Reading a nanobody interface with a lytic cellulose monooxygenase

The starting design is a 116-residue nanobody (VHH) modelled against surface loops of its target, a lytic cellulose monooxygenase (C4-dehydrogenating) from Dikarya. All structures and outcomes here are computed predictions, plausible but not confirmed by measurement.

Target sequence: MHLSSVALGLGLAASVAQGHYVYPGLTSGSVRTPAWTHVRRTVDMYNMAPVQDVTTTAIRCNVDPAFSTKEILTVQAGTEVGFWMQSGISHTGPLFFYLAKVPAGQTAATWDGSGSVWFKIYEEKANTGGSVSWPNAGTSNPKVTLPKSLPNGDYLLRVEHIAMHGAYTLNGAQHYLACGQITVTGGGSGTPGPLVSFPGAYKPTDPGILYNMYASDKTYINPGPKIWLG

Starting design: EVQLVESGGGLVQPGRSLTLSCAASGFLSDFYFVGWYRQAPGKQRELVAAIVLKNPYYADSVKGRFTISRDNAKNSIYLQMNSLRPEDTALYYCAANRYGDSYDYWGQGTQVTVSS

A model of the two together, with the target as the first chain:
């Protein structure tokens, strides 16, 4: 009888990937930038470990300090911009986009994104009518429409997906994030806000971060500031 | 103004039980987070137990031994500590967060010492 089949089945299950993912490049219309040319290379490409401690500077852009990303993509306000991925989002959890406007004297390629400068432009509502879910499941090209009233200039664009399967323990949520470098044209005179900092915007105990997706009460409250729609 | 005051600490033998209480001077029902932290000598402060919205959360080191509860009518938070061990020896702090505030509220702490 087939004792070798049982051993192969156990070995295969033990080797299943955890679904770790990175965002190597930007998309805008038919444009797809090469890996790590317009998106700051993230530490998790080496060890496949997400950010879990929201109080460290890794929560901002998770930047690999050994690599310098130099290119900036010009995009038009009111159009879609996104990130491409080799594999899709496979964990259950919310997707967010934030922007930070680069101050005078710096560019999107030189600025570290420090300060109370980040505002949210995309968030999702959890579907709690059964097992909790979010609309982003399976996407390999997360994207957002830039608000039409967005002021022109250089920005850091932060994508973040928070995997919730382990979030029932402190620092158990897994933050998959990256920052792209963009210049916005064709915008307007909007006043983005509320502004927050990374770290600063999230507490480890926020109800959208310390969260039990398996509990009978599946109420989910998005972490971070209220969304700015332009 | 909100103040948190812990009580119920003391010296206990290993294997015994102790209940900590935390009295709030304001309406506790306004708080989305209530919790207990502890700090042992020479160690960092750690979250022991919390209620976030309606769901309880526990550190792995205390799961199954400690139970957090809140009584909004009495403006009180409780920590039932069973099967106490010497490594549970610490200064225990009550903490709370509410919507609209950017800062946490903390008590001054109550000492728990577990030794023979």
């Amino acid at each position: 009888m087939h004792l070798s089949s049982v051993a192969l089945g156990l070995g295969l299950a033990a080797s299943v990937a955890q679904g770790h993912y990175v965002y190597p490049g930007l998309t805008s219309g038919s444009v797809r930038t090469p890996a790590w040319t317009h998106v700051r290379r993230t530490v998790d490409m080496y060890n496949m470990a997400p950010v879990q401690d929201v109080t460290t500077t890794a929560i901002r852009c998770n930047v690999d300090p050994a690599f310098s990303t130099k290119e900036i993509l010009t995009v038009q306000a009111g159009t879609e911009v996104g990130f491409w991925m080799q594999s899709g989002i496979s964990h259950t959890g919310p997707l967010f986009f934030y922007l930070a406007k680069v101050p005078a004297g710096q560019t999107a390629a030189t600025w570290d994104g420090s300060g109370s400068v980040w505002f949210k432009i995309y968030e999702e509502k959890a579907n709690t009518g059964g097992s909790v879910s979010w609309p982003n499941a399976g996407t390999s090209n997360p994207k957002v429409t830039l608000p039409k009233s967005l002021p022109n200039g250089d920005y850091l664009l932060r994508v973040e997906h928070i995997a919730m399967h382990g979030a029932y323990t402190l620092n158990g949520a897994q933050h998959y994030l990256a920052c792209g470098q963009i210049t916005v044209t064709g915008g307007g005179s909007g006043t983005p806000g509320p502004l927050v900092s990374f770290p600063g915007a999230y507490k480890p105990t926020d109800p959208g971060i310390l969260y039990n997706m398996y509990a009978s009460d599946k109420t989910y409250i998005n972490p971070g500031p209220k969304i700015w729609l332009g | 103004e909100v103040q948190l005051v812990e009580s119920g600490g003391g010296l206990v033998q290993p294997g015994r039980s102790l209940t900590l209480s935390c009295a709030a001077s304001g309406f506790l029902s306004d708080f989305y987070f209530v919790g207990w932290y502890r700090q042992a000598p020479g160690k960092q402060r750690e979250l022991v137990a919390a209620i976030v919205l309606k769901n309880p959360y526990y550190a792995d080191s205390v799961k199954g031994r400690f139970t957090i509860s809140r009584d909004n009518a009495k403006n009180s938070i409780y920590l039932q500590m069973n099967s106490l061990r010497p490594e549970d020896t610490a200064l225990y702090y009550c903490a709370a967060n509410r919507y609209g505030d950017s800062y946490d509220y903390w008590g001054q702490g109550t000492q728990v010492t577990v030794s023979s």

Numbering is sequential along each chain rather than by an antibody scheme, and residues are the binder's unless marked as the target's.

CDR2 supplies most of the initial contact. V52 and L53 cover target P207, L210 and I221, N55 hydrogen-bonds to the backbone of target D217, and Y57 lies against target Y168, L210, Y211 and N212. In CDR1, Y32 hydrogen-bonds to target D206 and F33 rests on target T205. Framework L47 meets target L170, and D104 in CDR3 forms a salt bridge with target K203. Each candidate is made from the best design so far, the incumbent, and compared with it.

1. K54R leaves predicted affinity about level. In CDR2, K54 only grazes target D217, whereas arginine forms a salt bridge with it. The cost of stripping water from both charges may cancel their attraction. The starting design remains the incumbent.

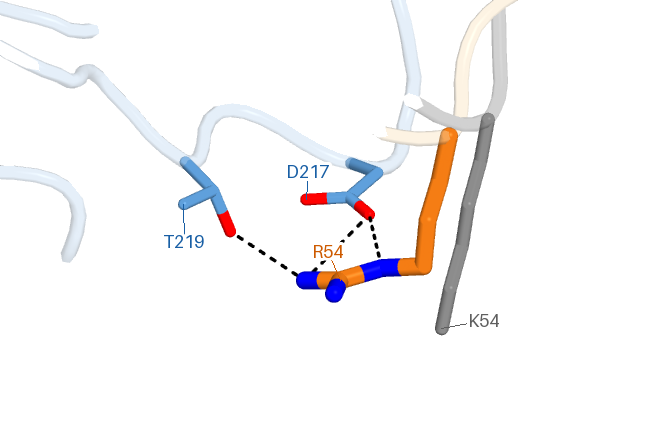
K54R beside target D217 and T219, with the old side chain gray, the new one orange and target residues blue. Here and below, any dashes link polar atoms that lie close in one sampled model; the discussion ignores those that don't recur across predictions.

2. Y57F is expected to help. The CDR2 ring keeps its contacts with target Y168, L210, Y211 and N212, but loses a hydrogen bond to the backbone of target N212. This suggests that the ring does the useful work, and that the hydroxyl costs more to bury than its bond repays. F57 is carried forward.

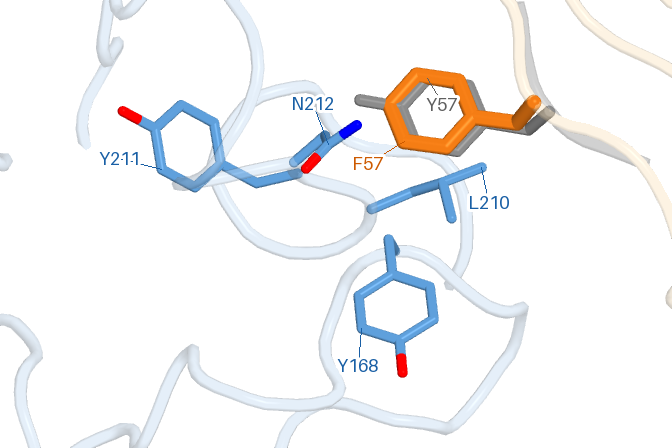
Y57F among target Y168, L210, Y211 and N212.

3. F33Y/S102F is a far poorer predicted binder. In the incumbent, F33 rests on target T205 and S102, in CDR3, just reaches target K203. Both replacements add bulk, so crowding is possible, but the candidate cannot be placed reliably enough to show a cause. Neither is kept.

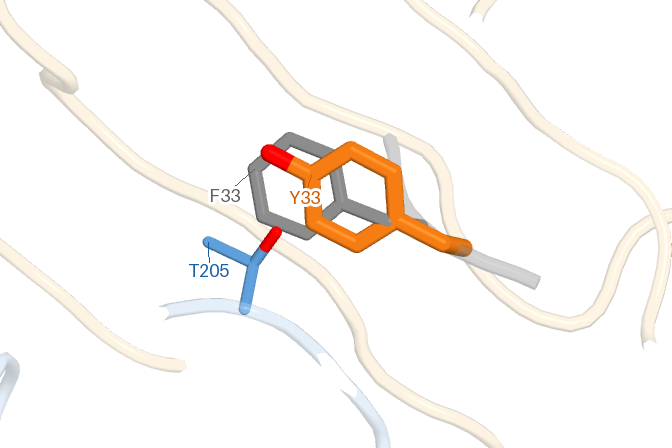
F33Y beside target T205.

4. With L53F/S102R, predicted affinity falls sharply. F53 covers target P207 and I221 as leucine did, and R102 stays at the fringe of target K203. Elsewhere, hydrogen bonds vanish from Y32 to target D206 and from N97, in CDR3, to target T205. The larger ring or the positive charge near a lysine may unsettle the fit, and the pair is discarded.

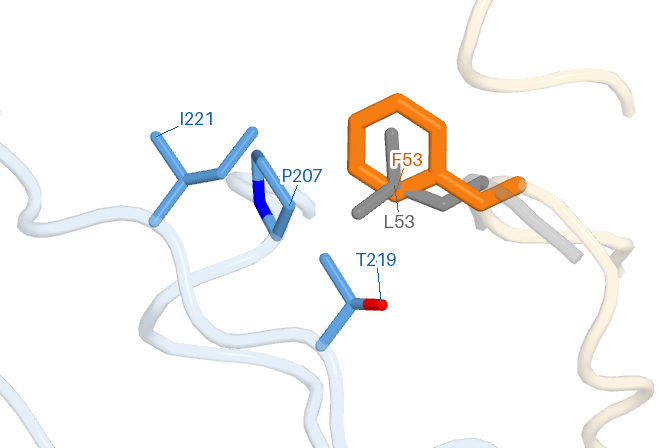
L53F beside target P207, T219 and I221.

5. P56T is disfavored by the calculation. Neither residue at this CDR2 position makes lasting contact with the target, so contacts do not explain the loss. Proline restricts the backbone and may hold the loop in shape next to F57. P56 stays.

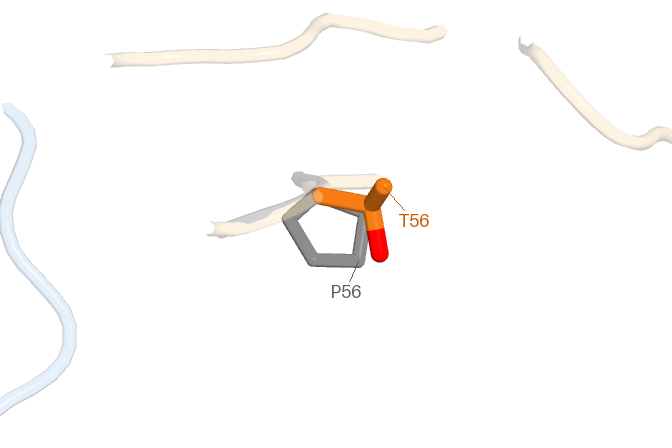
P56T, with no target residue near enough to draw.

6. L28I/F57Y is expected to be a much weaker binder. Position 28, in CDR1, has no persistent target contact before or after. The restored tyrosine keeps target L210 but trades target Y168, Y211 and N212 for T169 and L170, while N97 loses its bond to target T205. This fits a preference for phenylalanine, although L28I may contribute indirectly. The incumbent stands.

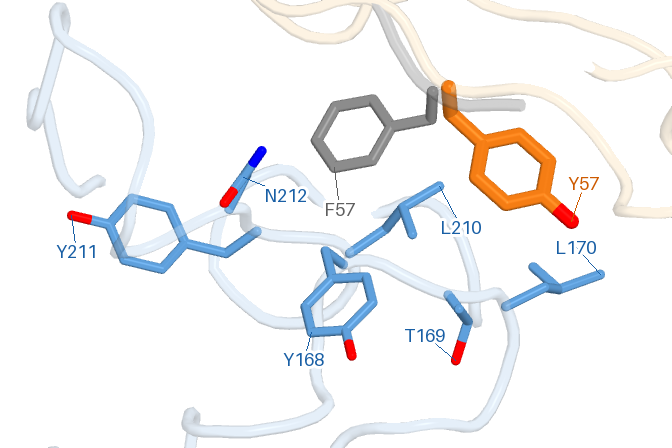
F57Y with target Y168, T169, L170, L210, Y211 and N212.

7. F33N/D101S is expected to hurt. N33 replaces ring packing with hydrogen bonds to the side chain and backbone of target T205. In CDR3, the backbone of S101 bonds to target K203, which D101 only skimmed. However, Y32 and N97 lose their bonds to target D206 and T205. The new polar contacts apparently do not cover what is given up, and both replacements are dropped.

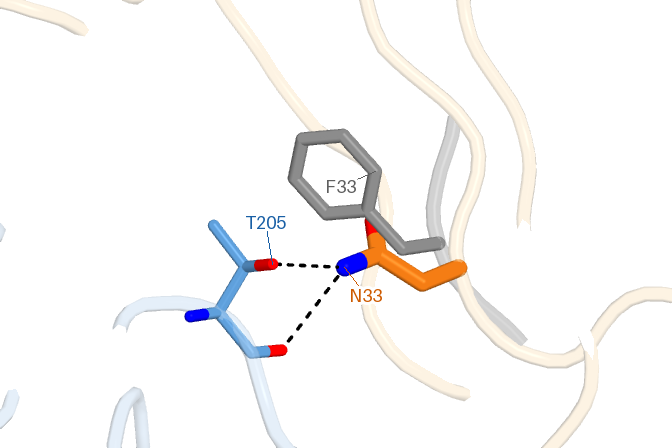
F33N beside target T205.

8. Predicted affinity rises with N97S/Y99L. S97 gives up the bond to target T205 and only brushes target K203. Also in CDR3, L99 settles onto target P207 and I221, which tyrosine scarcely reached. Y32 gains packing and a backbone hydrogen bond at target T205, and K54 closes onto target D217. A better nonpolar fit at 99 is a plausible cause, though this candidate does not separate the two replacements. Both enter the incumbent.

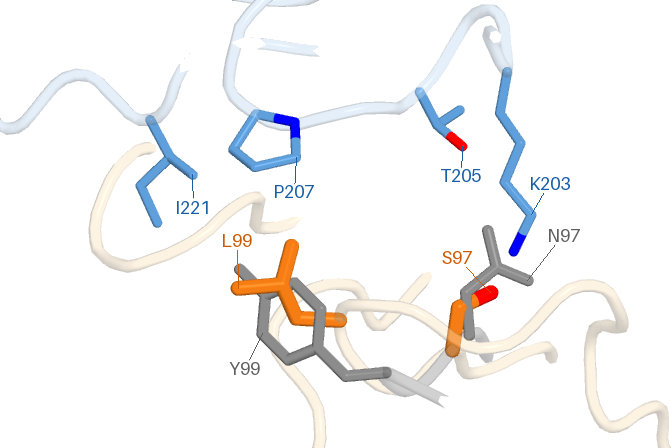
Y99L and N97S with target K203, T205, P207 and I221.

9. The calculation strongly disfavors F33H/F57M. It removes both the phenyl ring on target T205 and the one against target Y168, L210, Y211 and N212. Histidine is more polar and methionine more flexible, so either could weaken packing, but no dependable placement emerges to check this. Both phenylalanines remain.

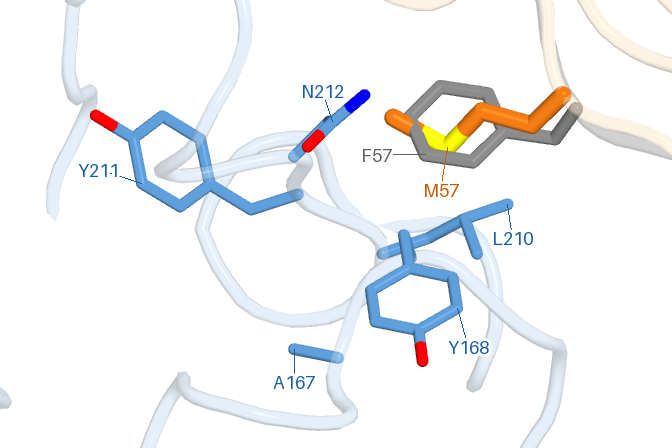
F57M with target A167, Y168, L210, Y211 and N212.

10. Y32H makes little difference to predicted affinity. Tyrosine packs along target T205, D206 and P207 and hydrogen-bonds to the first two, while histidine holds no stable contact. The contacts do not account for this tolerance, which suggests that Y32 contributes less than it appears to. The incumbent is unchanged.

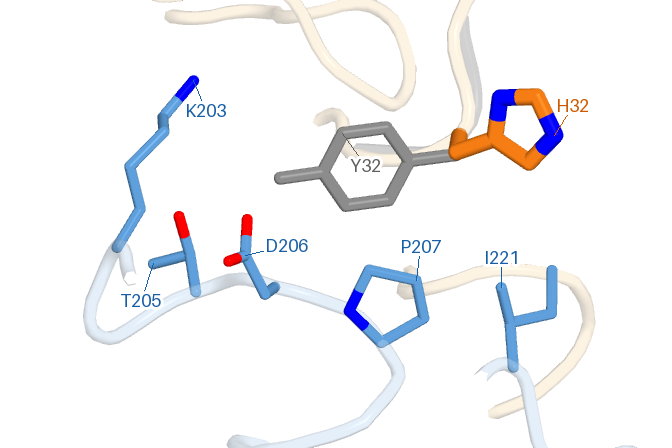
Y32H with target K203, T205, D206, P207 and I221.

11. V34M/L99Y is a poorer predicted binder. Neither residue at 34, in CDR1, steadily engages the target. Tyrosine at 99 again makes only glancing contact with target P207 and I221, and Y32 loses part of its hold on target T205 and D206. This supports leucine as the better fit, though an indirect effect of M34 cannot be excluded. V34 and L99 stay.

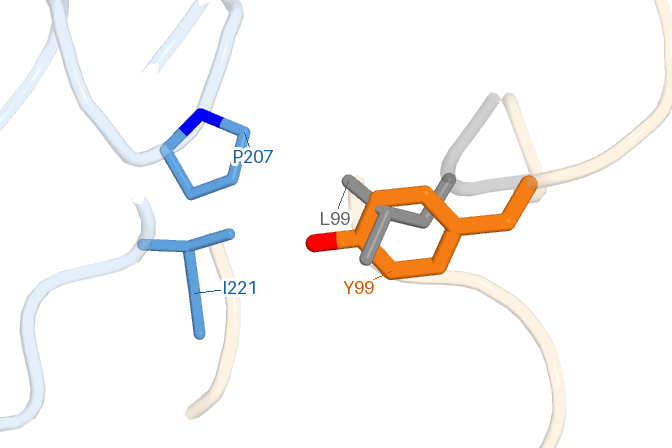
L99Y beside target P207 and I221.

12. F57I/Y103L is expected to hurt badly. Of the ring's partners, isoleucine retains only target L210, while position 103, in CDR3, remains marginal to target K203. N55 picks up target A215, but K54 no longer packs against target D217. The likeliest explanation is that a short, branched side chain cannot span the surface a flat ring covers. The candidate is set aside.

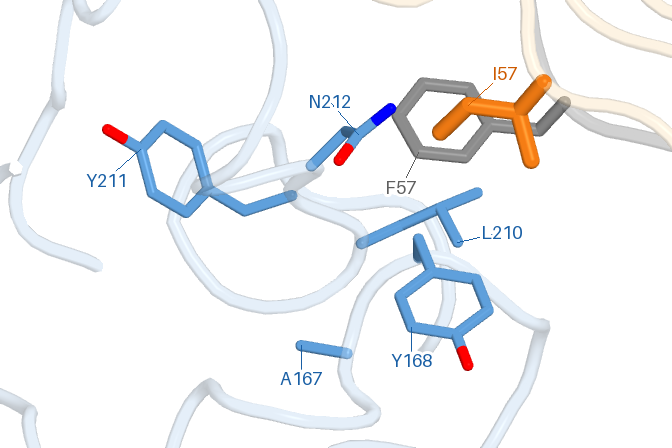
F57I with target A167, Y168, L210, Y211 and N212.

13. Y32S/S97R is a better predicted binder. S32 gives up tyrosine's contacts, and R97 takes over much of that site: it lies along target K203, hydrogen-bonds to the backbone and side chain of target T205, and forms a salt bridge with target D206. These gains seem to outweigh the lost bonds from D101 and D104 to target K203. Serine may make room for arginine, but neither replacement is tested alone. Both are carried forward.

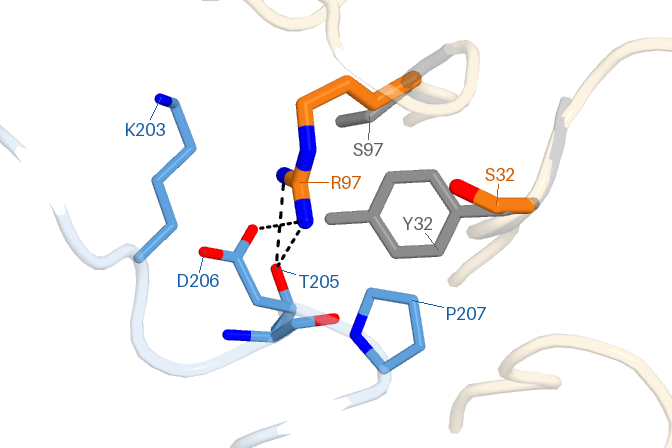
Y32S and S97R with target K203, T205, D206 and P207.

14. Predicted affinity falls with L53R/R97S. R53 keeps leucine's packing on target P207, T219 and I221 and adds a salt bridge to target D217. S97 bonds to target K203, as D101 and D104 again do, but arginine's network with target T205 and D206 disappears. That loss probably dominates, although a charge at 53 may also suit its largely nonpolar patch poorly. The incumbent holds.

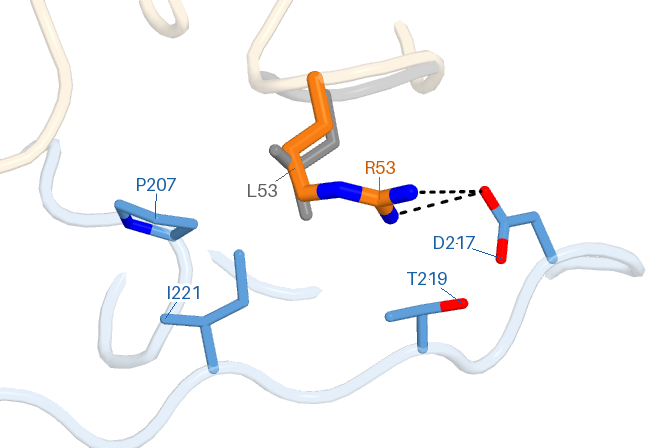
L53R with target P207, D217, T219 and I221.

The best design overall is candidate 13, carrying Y32S/Y57F/N97R/Y99L relative to the start. It is expected to be a much stronger binder than the starting design, and its interface is modelled with confidence.

Final design: EVQLVESGGGLVQPGRSLTLSCAASGFLSDFSFVGWYRQAPGKQRELVAAIVLKNPFYADSVKGRFTISRDNAKNSIYLQMNSLRPEDTALYYCAARRLGDSYDYWGQGTQVTVSS

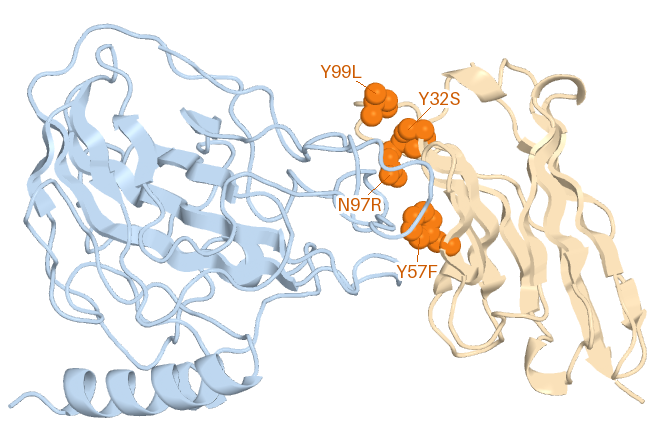
The whole final complex, with the target pale blue, the binder pale orange and side chains that differ from the start as orange spheres.

Against this target, the predictions favor nonpolar packing beside a focused polar network. They prefer phenylalanine at 57, across target Y168, L210, Y211 and N212, and aliphatic V52, L53 and L99 over target P207, L210 and I221. They favor arginine at 97, together with a small residue at 32, to engage target T205 and D206. F33 on target T205, L47 on target L170, and K54 and N55 at target D217 complete the interface.

The calculation disfavors threonine in place of P56 and tyrosine in place of F57. With less certainty, because the replacements come in pairs, it also argues against nonaromatic residues at 57, more polar ones at 33, phenylalanine or arginine at 53 or 102, and tyrosine at 99. An added hydrogen bond or salt bridge does not reliably raise predicted affinity, so each should be weighed against what it displaces.